A histidine, carried on a helix alongside methionines and near a loop rich in aspartate and asparagine, marks this site on the bacterial ATP-dependent Clp protease adapter protein ClpS. The binder is a 122-residue nanobody, numbered sequentially rather than by an antibody scheme. All structures, and all effects of swaps on binding, are computed rather than measured.

Target sequence: MSTEVLEKRSTSTVRKPAPRYRVLLHNDDFNTMEYVVQTLMKAVAGMTQPQAVNIMMEAHTNGVALVITCALEPAEFYCETLKNHGLSSTIEPDE

Starting nanobody: QVQLVESGGGVVQAGGSLRLSCAASGSTSDIYEMAWYRQAPGNVRRLVAAILTVGGIPNYEDSVRGRFTISRDNAENTVSLQMNSLKPEDTAIYYCNVKSSPGFSPNTTDSWGQGTQVTVSS

Computed backbone of the complex, before any changes:
Amino acid sequence: MSTEVLEKRSTSTVRKPAPRYRVLLHNDDFNTMEYVVQTLMKAVAGMTQPQAVNIMMEAHTNGVALVITCALEPAEFYCETLKNHGLSSTIEPDE
Amino acid sequence: QVQLVESGGGVVQAGGSLRLSCAASGSTSDIYEMAWYRQAPGNVRRLVAAILTVGGIPNYEDSVRGRFTISRDNAENTVSLQMNSLKPEDTAIYYCNVKSSPGFSPNTTDSWGQGTQVTVSS
Repeated sequence: MSTEVLEKRSTSTVRKPAPRYRVLLHNDDFNTMEYVVQTLMKAVAGMTQPQAVNIMMEAHTNGVALVITCALEPAEFYCETLKNHGLSSTIEPDE
Repeated sequence: QVQLVESGGGVVQAGGSLRLSCAASGSTSDIYEMAWYRQAPGNVRRLVAAILTVGGIPNYEDSVRGRFTISRDNAENTVSLQMNSLKPEDTAIYYCNVKSSPGFSPNTTDSWGQGTQVTVSS
């Protein structure tokens, strides 16, 4: 019975990718574009202003945008952080 | 409602320069993009250059890249188009445009100026 935890501890040669999750931003009609950009930059370490503007504009245009892809626990943290700042965010498995 | 006042058009020799200016007034707080479009006789109105209010990121039609520079002043809600190395094919009516949206929703509203003629003689 092999698990992800066991594989991490054993440094096994089995190359199973860790499960990845997409953190999504959904548009809304009450948070300003400036606020969304600034919030993304605060919430996601290393995110540049051009990256944040692109994410915001994608959500504006298409209703939803990918913020970041990462492991489940960080994805849940990012999603909750964005929601705590008044933004609409969800996570989904990366396929 | 947004009102737009354009200025700076005119007649210039090929190779010359003009600077267009457009001042926005009224309900300006939801403006997220300011742009210049142009329409030559017998053609549709086409984008020349646009600039986002957040981040100041410009984009340009390929035929004007390197010759035209769009810029804006947030404090004055003014957008300008510096047009250098003008060619006869740049002759058109130039229109100021702003896009507004509540929040960052897809409900975009366009506002247009009346246009200013640019004529480039050879």

In the starting model, the binder's CDR1 residue Y32 lies against target M33, M57 and H60 and hydrogen bonds to H60. In CDR2, L52 meets target M57, V54 meets M33, E34 and V37, and I57 meets V53. From CDR3, F104 sits among target L25, H26, N27, D28, M33, V36, M56, A59 and H60, while P102 and S105 rest on D29. Each trial makes one swap in the baseline, the best design up to that point.

## Trial 1: S105N

S105N in CDR3 makes predicted binding weaker. The serine rests on target D29, and its backbone hydrogen bonds to H60 and to the backbone of D28. Asparagine keeps the H60 bond and forms one with D29, but gives up the D28 bond. The binder's neighboring F104 also loses contact with target H26, D28 and M33, suggesting that the larger side chain shifts the loop.

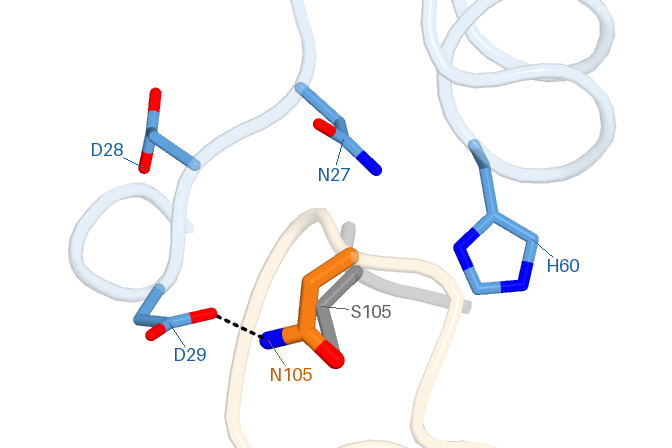
S105N near target N27, D28, D29 and H60, with the old side chain in gray, the new one in orange and target residues in blue. Dashes in these pictures mark polar contacts in a single prediction; only those that persist from model to model count as bonds in the text.

## Trial 2: F104L

F104L in CDR3 brings a large predicted loss. Phenylalanine occupies a pocket lined by target residues including L25, M33, V36 and M56, and its backbone pairs with those of D28 and N31. With leucine, no reliable bound arrangement emerges. Leucine is hydrophobic but smaller and branched, and it probably cannot fill the space as the flat ring does.

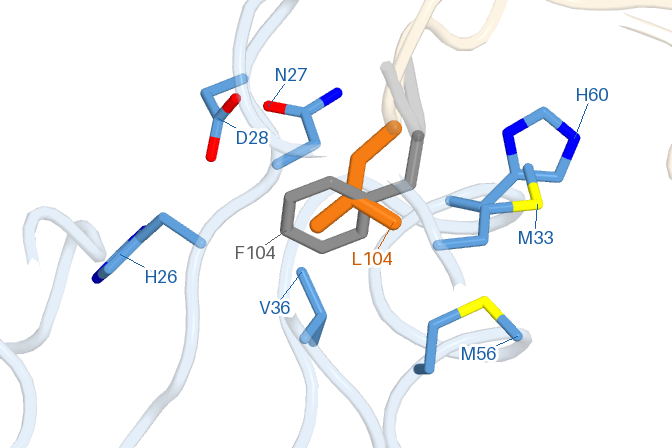
F104L with target H26, N27, D28, M33, V36, M56 and H60.

## Trial 3: I57E

With I57E in CDR2, predicted affinity increases. Isoleucine rests on target V53, whereas glutamate makes no lasting contact with the target. The binder's V54 trades its contact with target V37 for one with V53 and gains a backbone hydrogen bond to Q49, and F104 now packs against target N31. The benefit may therefore come from a resettling of the interface, with the charged side chain left in solvent. I57E joins the baseline.

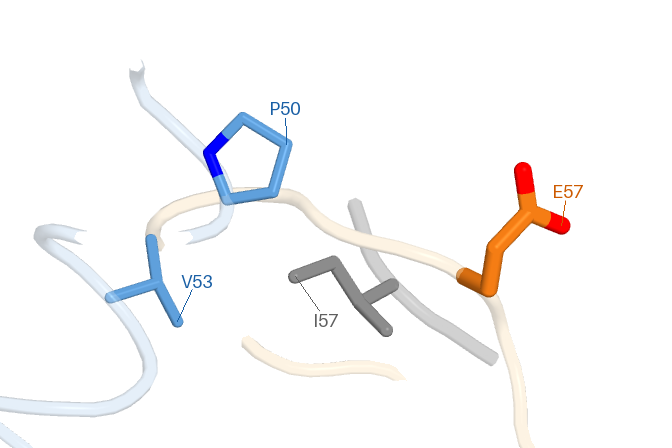
I57E with target P50 and V53.

## Trial 4: S101F

S101F in CDR3 is computed to be strongly unfavorable. The serine only grazes target H60, yet the phenylalanine variant cannot be placed on the target with confidence. A residue with so little contact may still matter for the shape of its loop, and a bulky ring here could disturb that shape or crowd the histidine.

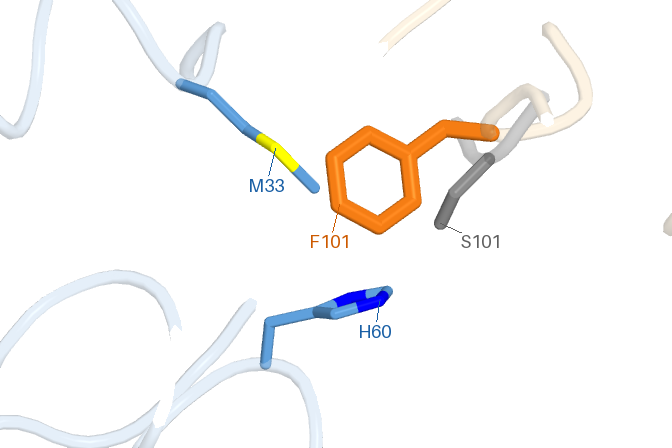
S101F, laid onto the earlier design's pose, with target M33 and H60.

## Trial 5: F104N

Predicted binding is much weaker with F104N. The baseline ring lies against the nonpolar side chains of target L25, M33, V36, M56 and A59, while the asparagine variant has no dependable bound model. A small amide would likely leave much of the pocket empty and be costly to remove from water, despite the polar target residues N27, D28 and N31 nearby.

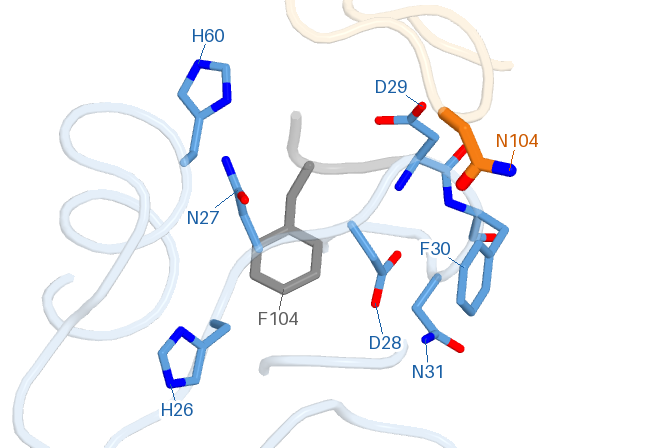
F104N, laid onto the earlier design's pose, with target H26, N27, D28, D29, F30, N31 and H60.

## Trial 6: G103K

G103K in CDR3 produces a large predicted loss. Glycine skims target D28 through N31, along with M33. Lysine packs against D29 and N31, but the binder's F104 loses its contacts with target H26 and N31. A positive charge might seem suited to this acidic loop, yet no salt bridge appears, and the added side chain seems to unsettle the adjacent ring.

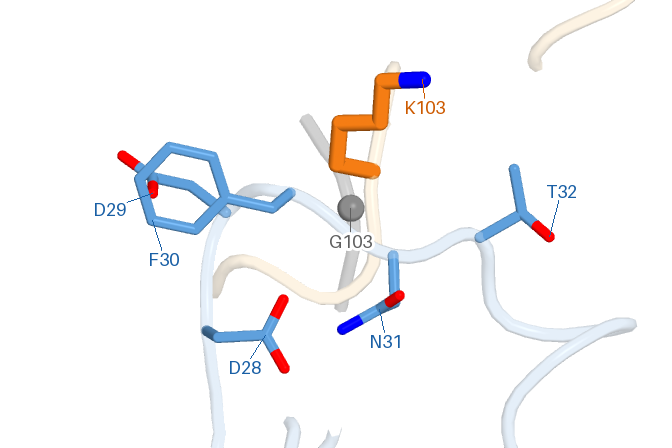
G103K with target D28, D29, F30, N31 and T32.

## Trial 7: Y32R

Predicted affinity decreases sharply with Y32R in CDR1. In the baseline, the tyrosine lies against target M33 and H60 and hydrogen bonds to H60. The arginine variant yields no convincing complex. Arginine can donate hydrogen bonds, but its flexible, charged side chain is probably a poor substitute for a rigid ring beside methionine and histidine.

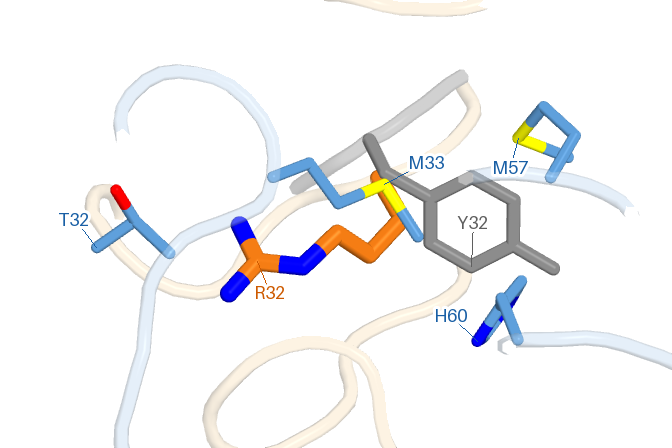
Y32R with target T32, M33, M57 and H60.

## Trial 8: T108E

T108E in CDR3 is computed to be unfavorable. Threonine makes only glancing contact with target H60, while glutamate forms a hydrogen bond to it, and no other contact changes. The contacts do not explain the loss, although removing water from a carboxylate may cost more than the new bond returns.

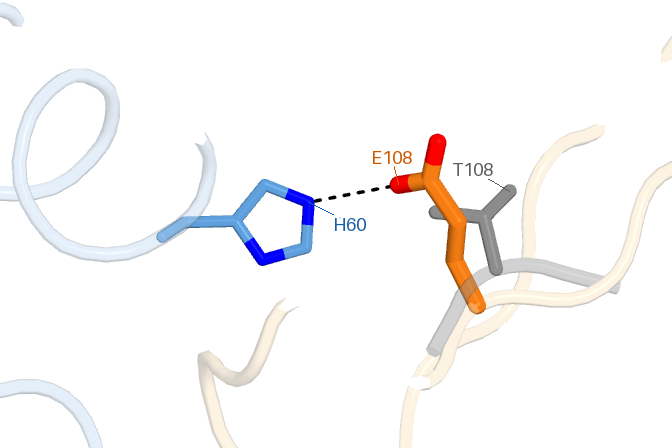
T108E with target H60.

## Trial 9: V54L

V54L in CDR2 leads to a predicted loss. Valine packs against target M33, E34 and V53, and its backbone hydrogen bonds to Q49. Leucine retains all of this except the V53 contact. Farther away, the binder's F104 loses its packing on target N31 and M33 and its backbone bond to H60. The longer side chain may tilt the nanobody enough to affect CDR3.

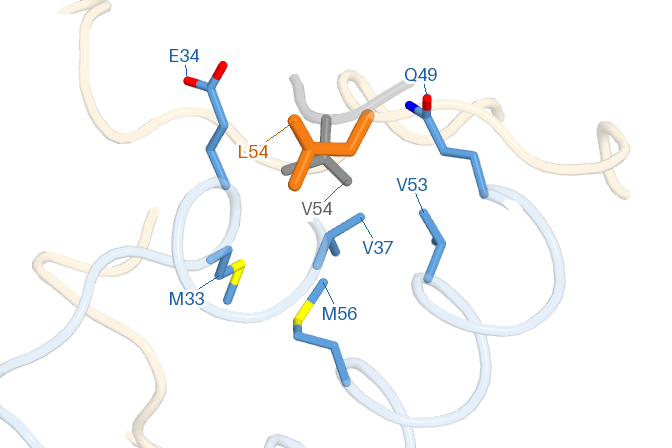
V54L with target M33, E34, V37, Q49, V53 and M56.

## Trial 10: S101N

With S101N, predicted binding is far weaker. The serine's light contact with target H60 gives way to a complex whose arrangement is uncertain. Asparagine is polar and only modestly larger than serine, yet it fails as phenylalanine does. This suggests very limited room or a structural role for the serine, which its target contacts alone would not reveal.

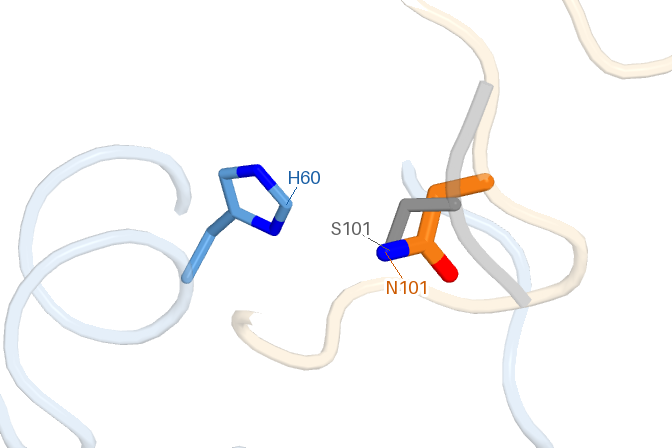
S101N with target H60.

## Trial 11: G103N

G103N is computed to be highly unfavorable. Where glycine only brushes the target loop, asparagine packs on D29 and hydrogen bonds to its backbone. The binder's F104, however, loses its backbone pairing with target D28 and its packing on N31 and M33. As with lysine, new contacts at position 103 appear to come at the expense of its neighbor.

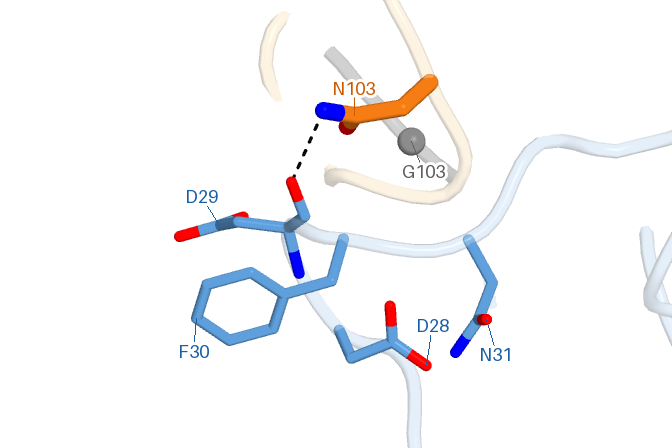
G103N with target D28, D29, F30 and N31.

## Trial 12: Y32D

Y32D causes a steep drop in predicted affinity. The tyrosine packs on target M33 and H60 and hydrogen bonds to H60, whereas the aspartate variant has no well-defined placement. Aspartate is probably too short and too polar to cover the same surface. Since both charges fare badly here, the loss of the tyrosine itself is the likelier common cause.

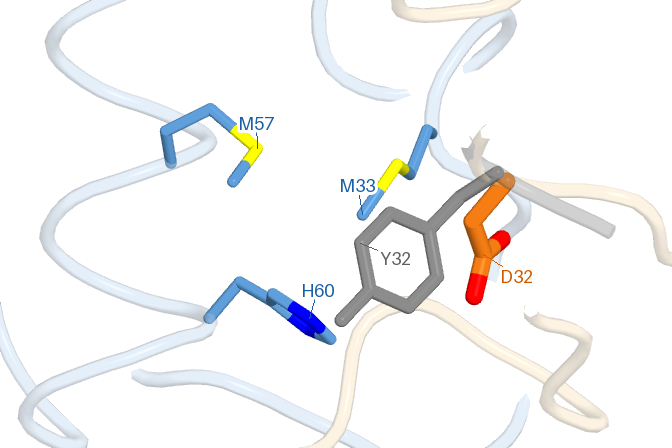
Y32D with target M33, M57 and H60.

## Trial 13: S105R

A large predicted loss follows S105R. The serine sits against target D29, with its backbone bonded to D28 and H60, and the arginine variant gives no trustworthy bound structure. The nearby aspartates could in principle attract arginine, but a long side chain probably cannot fit where the binder's backbone runs so close to the target.

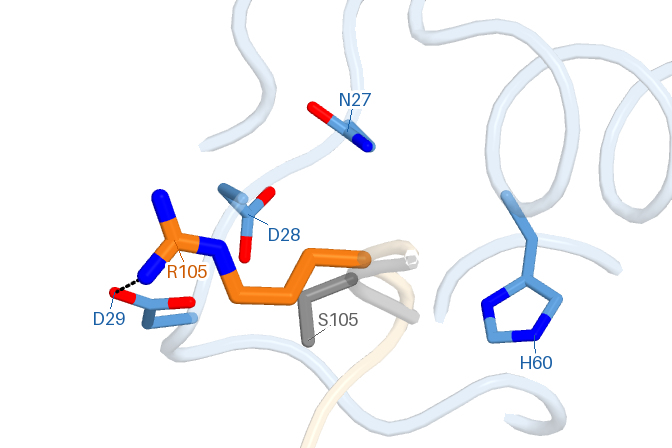
S105R with target N27, D28, D29 and H60.

## Trial 14: S105L

S105L makes predicted binding much weaker. In place of the serine's contacts with target D28, D29 and H60, the leucine variant shows no settled mode of binding. Neutral polar, charged and hydrophobic replacements have now all lost ground here. Each is larger than serine, which points to crowding as the shared problem.

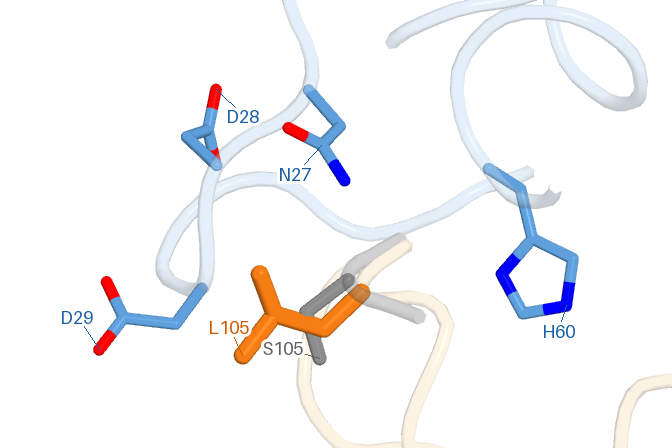
S105L with target N27, D28, D29 and H60.

## Trial 15: G103R

Predicted affinity decreases with G103R. Arginine packs along target D29, F30, N31 and T32, a stretch that glycine at most brushes. The binder's F104 loses contact with target H26 and N31, as well as its backbone pairing with D28. The broader packing may explain why this loss is milder than with lysine or asparagine, but all three side chains disturb F104.

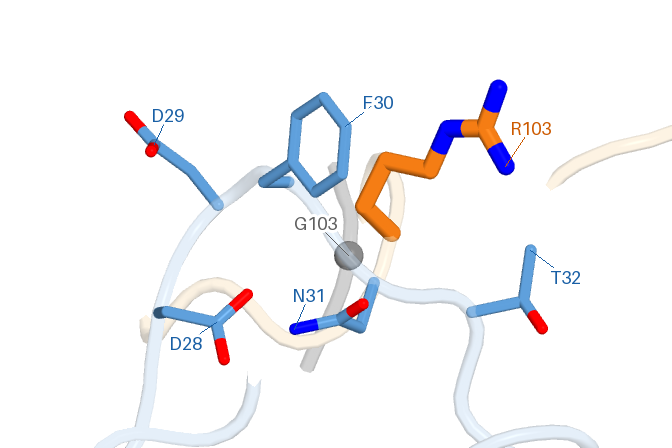
G103R with target D28, D29, F30, N31 and T32.

## Trial 16: S105G

S105G brings a large predicted gain. Glycine keeps the serine's backbone hydrogen bonds to target D28 and H60 and gives up its packing on D29. The binder's F104 loses its packing and backbone bond to H60 but holds its other contacts. A shorter contact list does not itself explain the gain. Removing the side chain may relieve crowding or allow a more comfortable backbone turn, consistent with the losses from larger residues. S105G joins I57E in the baseline.

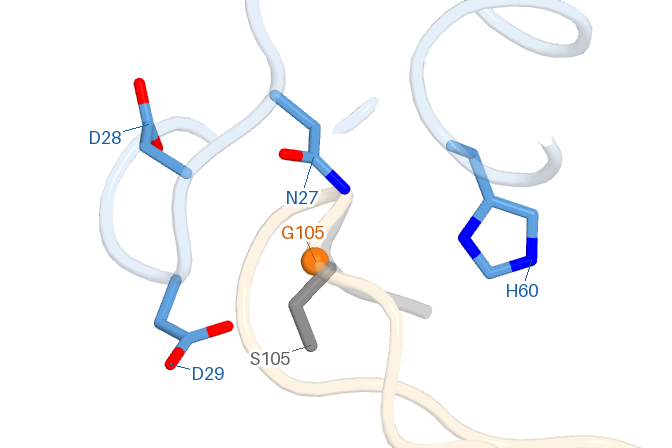
S105G with target N27, D28, D29 and H60.

## Trial 17: F104L

F104L, now made alongside I57E/S105G, again makes predicted binding far weaker. This time the complex is defined well enough to compare. Leucine keeps the packing on target N27, V36 and M56 and the backbone pairing with D28. It loses the packing on L25, H26, D28, N31, M33 and A59, along with the pairing with N31. New backbone hydrogen bonds, from L104 to target H60 and from G105 to target D29, apparently cannot offset an underfilled pocket.

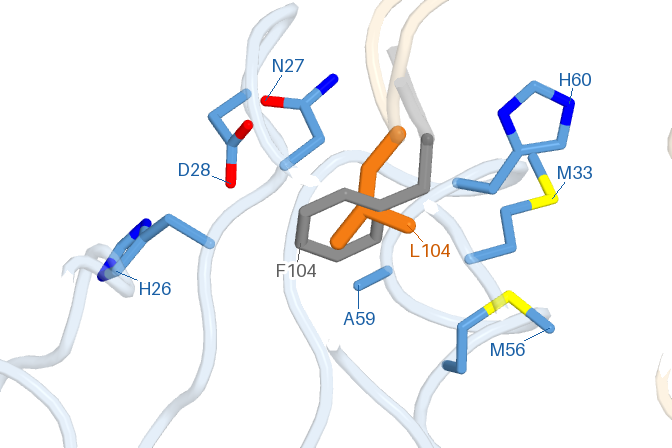
F104L with target H26, N27, D28, M33, M56, A59 and H60.

## Trial 18: F104W

With F104W, predicted binding is weaker. Tryptophan preserves all of the phenylalanine's contacts and adds a hydrogen bond to target D28 and a backbone bond to H60, so the contacts do not account for the loss. The larger ring may fit with some strain. The penalty is smaller than for leucine or asparagine, suggesting a pocket that prefers an aromatic ring of phenylalanine's size.

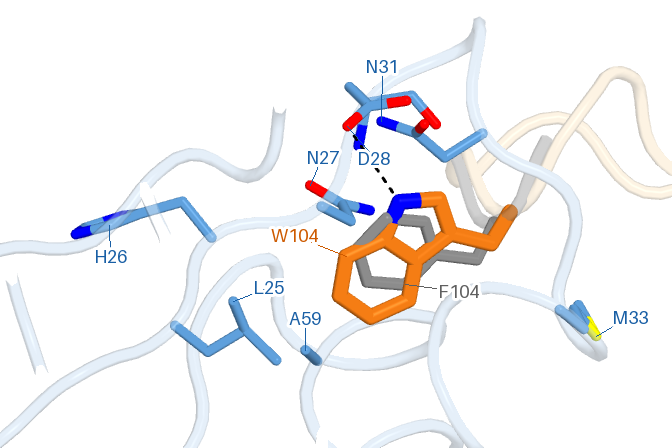
F104W with target L25, H26, N27, D28, N31, M33 and A59.

## The resulting design

The best design carries I57E/S105G. Its predicted binding is much stronger than that of the starting nanobody, and its interface is modelled with confidence.

Final nanobody: QVQLVESGGGVVQAGGSLRLSCAASGSTSDIYEMAWYRQAPGNVRRLVAAILTVGGEPNYEDSVRGRFTISRDNAENTVSLQMNSLKPEDTAIYYCNVKSSPGFGPNTTDSWGQGTQVTVSS

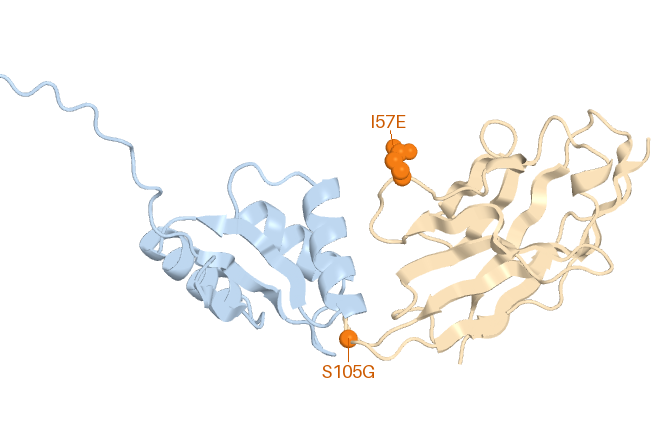
The whole final complex, with the target in pale blue, the binder in pale orange and the side chains that differ from the start as orange spheres.

## What the predictions favor

The predictions favor a phenylalanine at binder position 104, filling the pocket formed by target L25, H26, N27, D28, N31, M33, V36, M56 and A59, with its backbone paired to D28 and N31. Glycine is preferred on both sides of it, with G103 passing close to the target loop and G105 bonding through its backbone to target D28 and H60. Serine is preferred at 101 over asparagine or phenylalanine, and threonine at 108 over glutamate.

Outside CDR3, the models favor tyrosine at binder position 32, packed on target M33, M57 and H60 and hydrogen bonded to H60. A compact valine at 54 suits target M33, E34 and V53, with its backbone bonded to Q49. The binder's L52 covers target M57, though no swap tests it, and position 57 does better as a glutamate free of the target than as an isoleucine touching it.

The changes to avoid are added bulk at binder positions 54, 101, 103 and 105, a charged replacement for Y32, and a smaller or larger residue in place of F104. Extra hydrogen bonds to target D28, D29 or H60 do not by themselves improve predicted binding, which appears to depend more on a well-seated phenylalanine and an uncrowded backbone around it.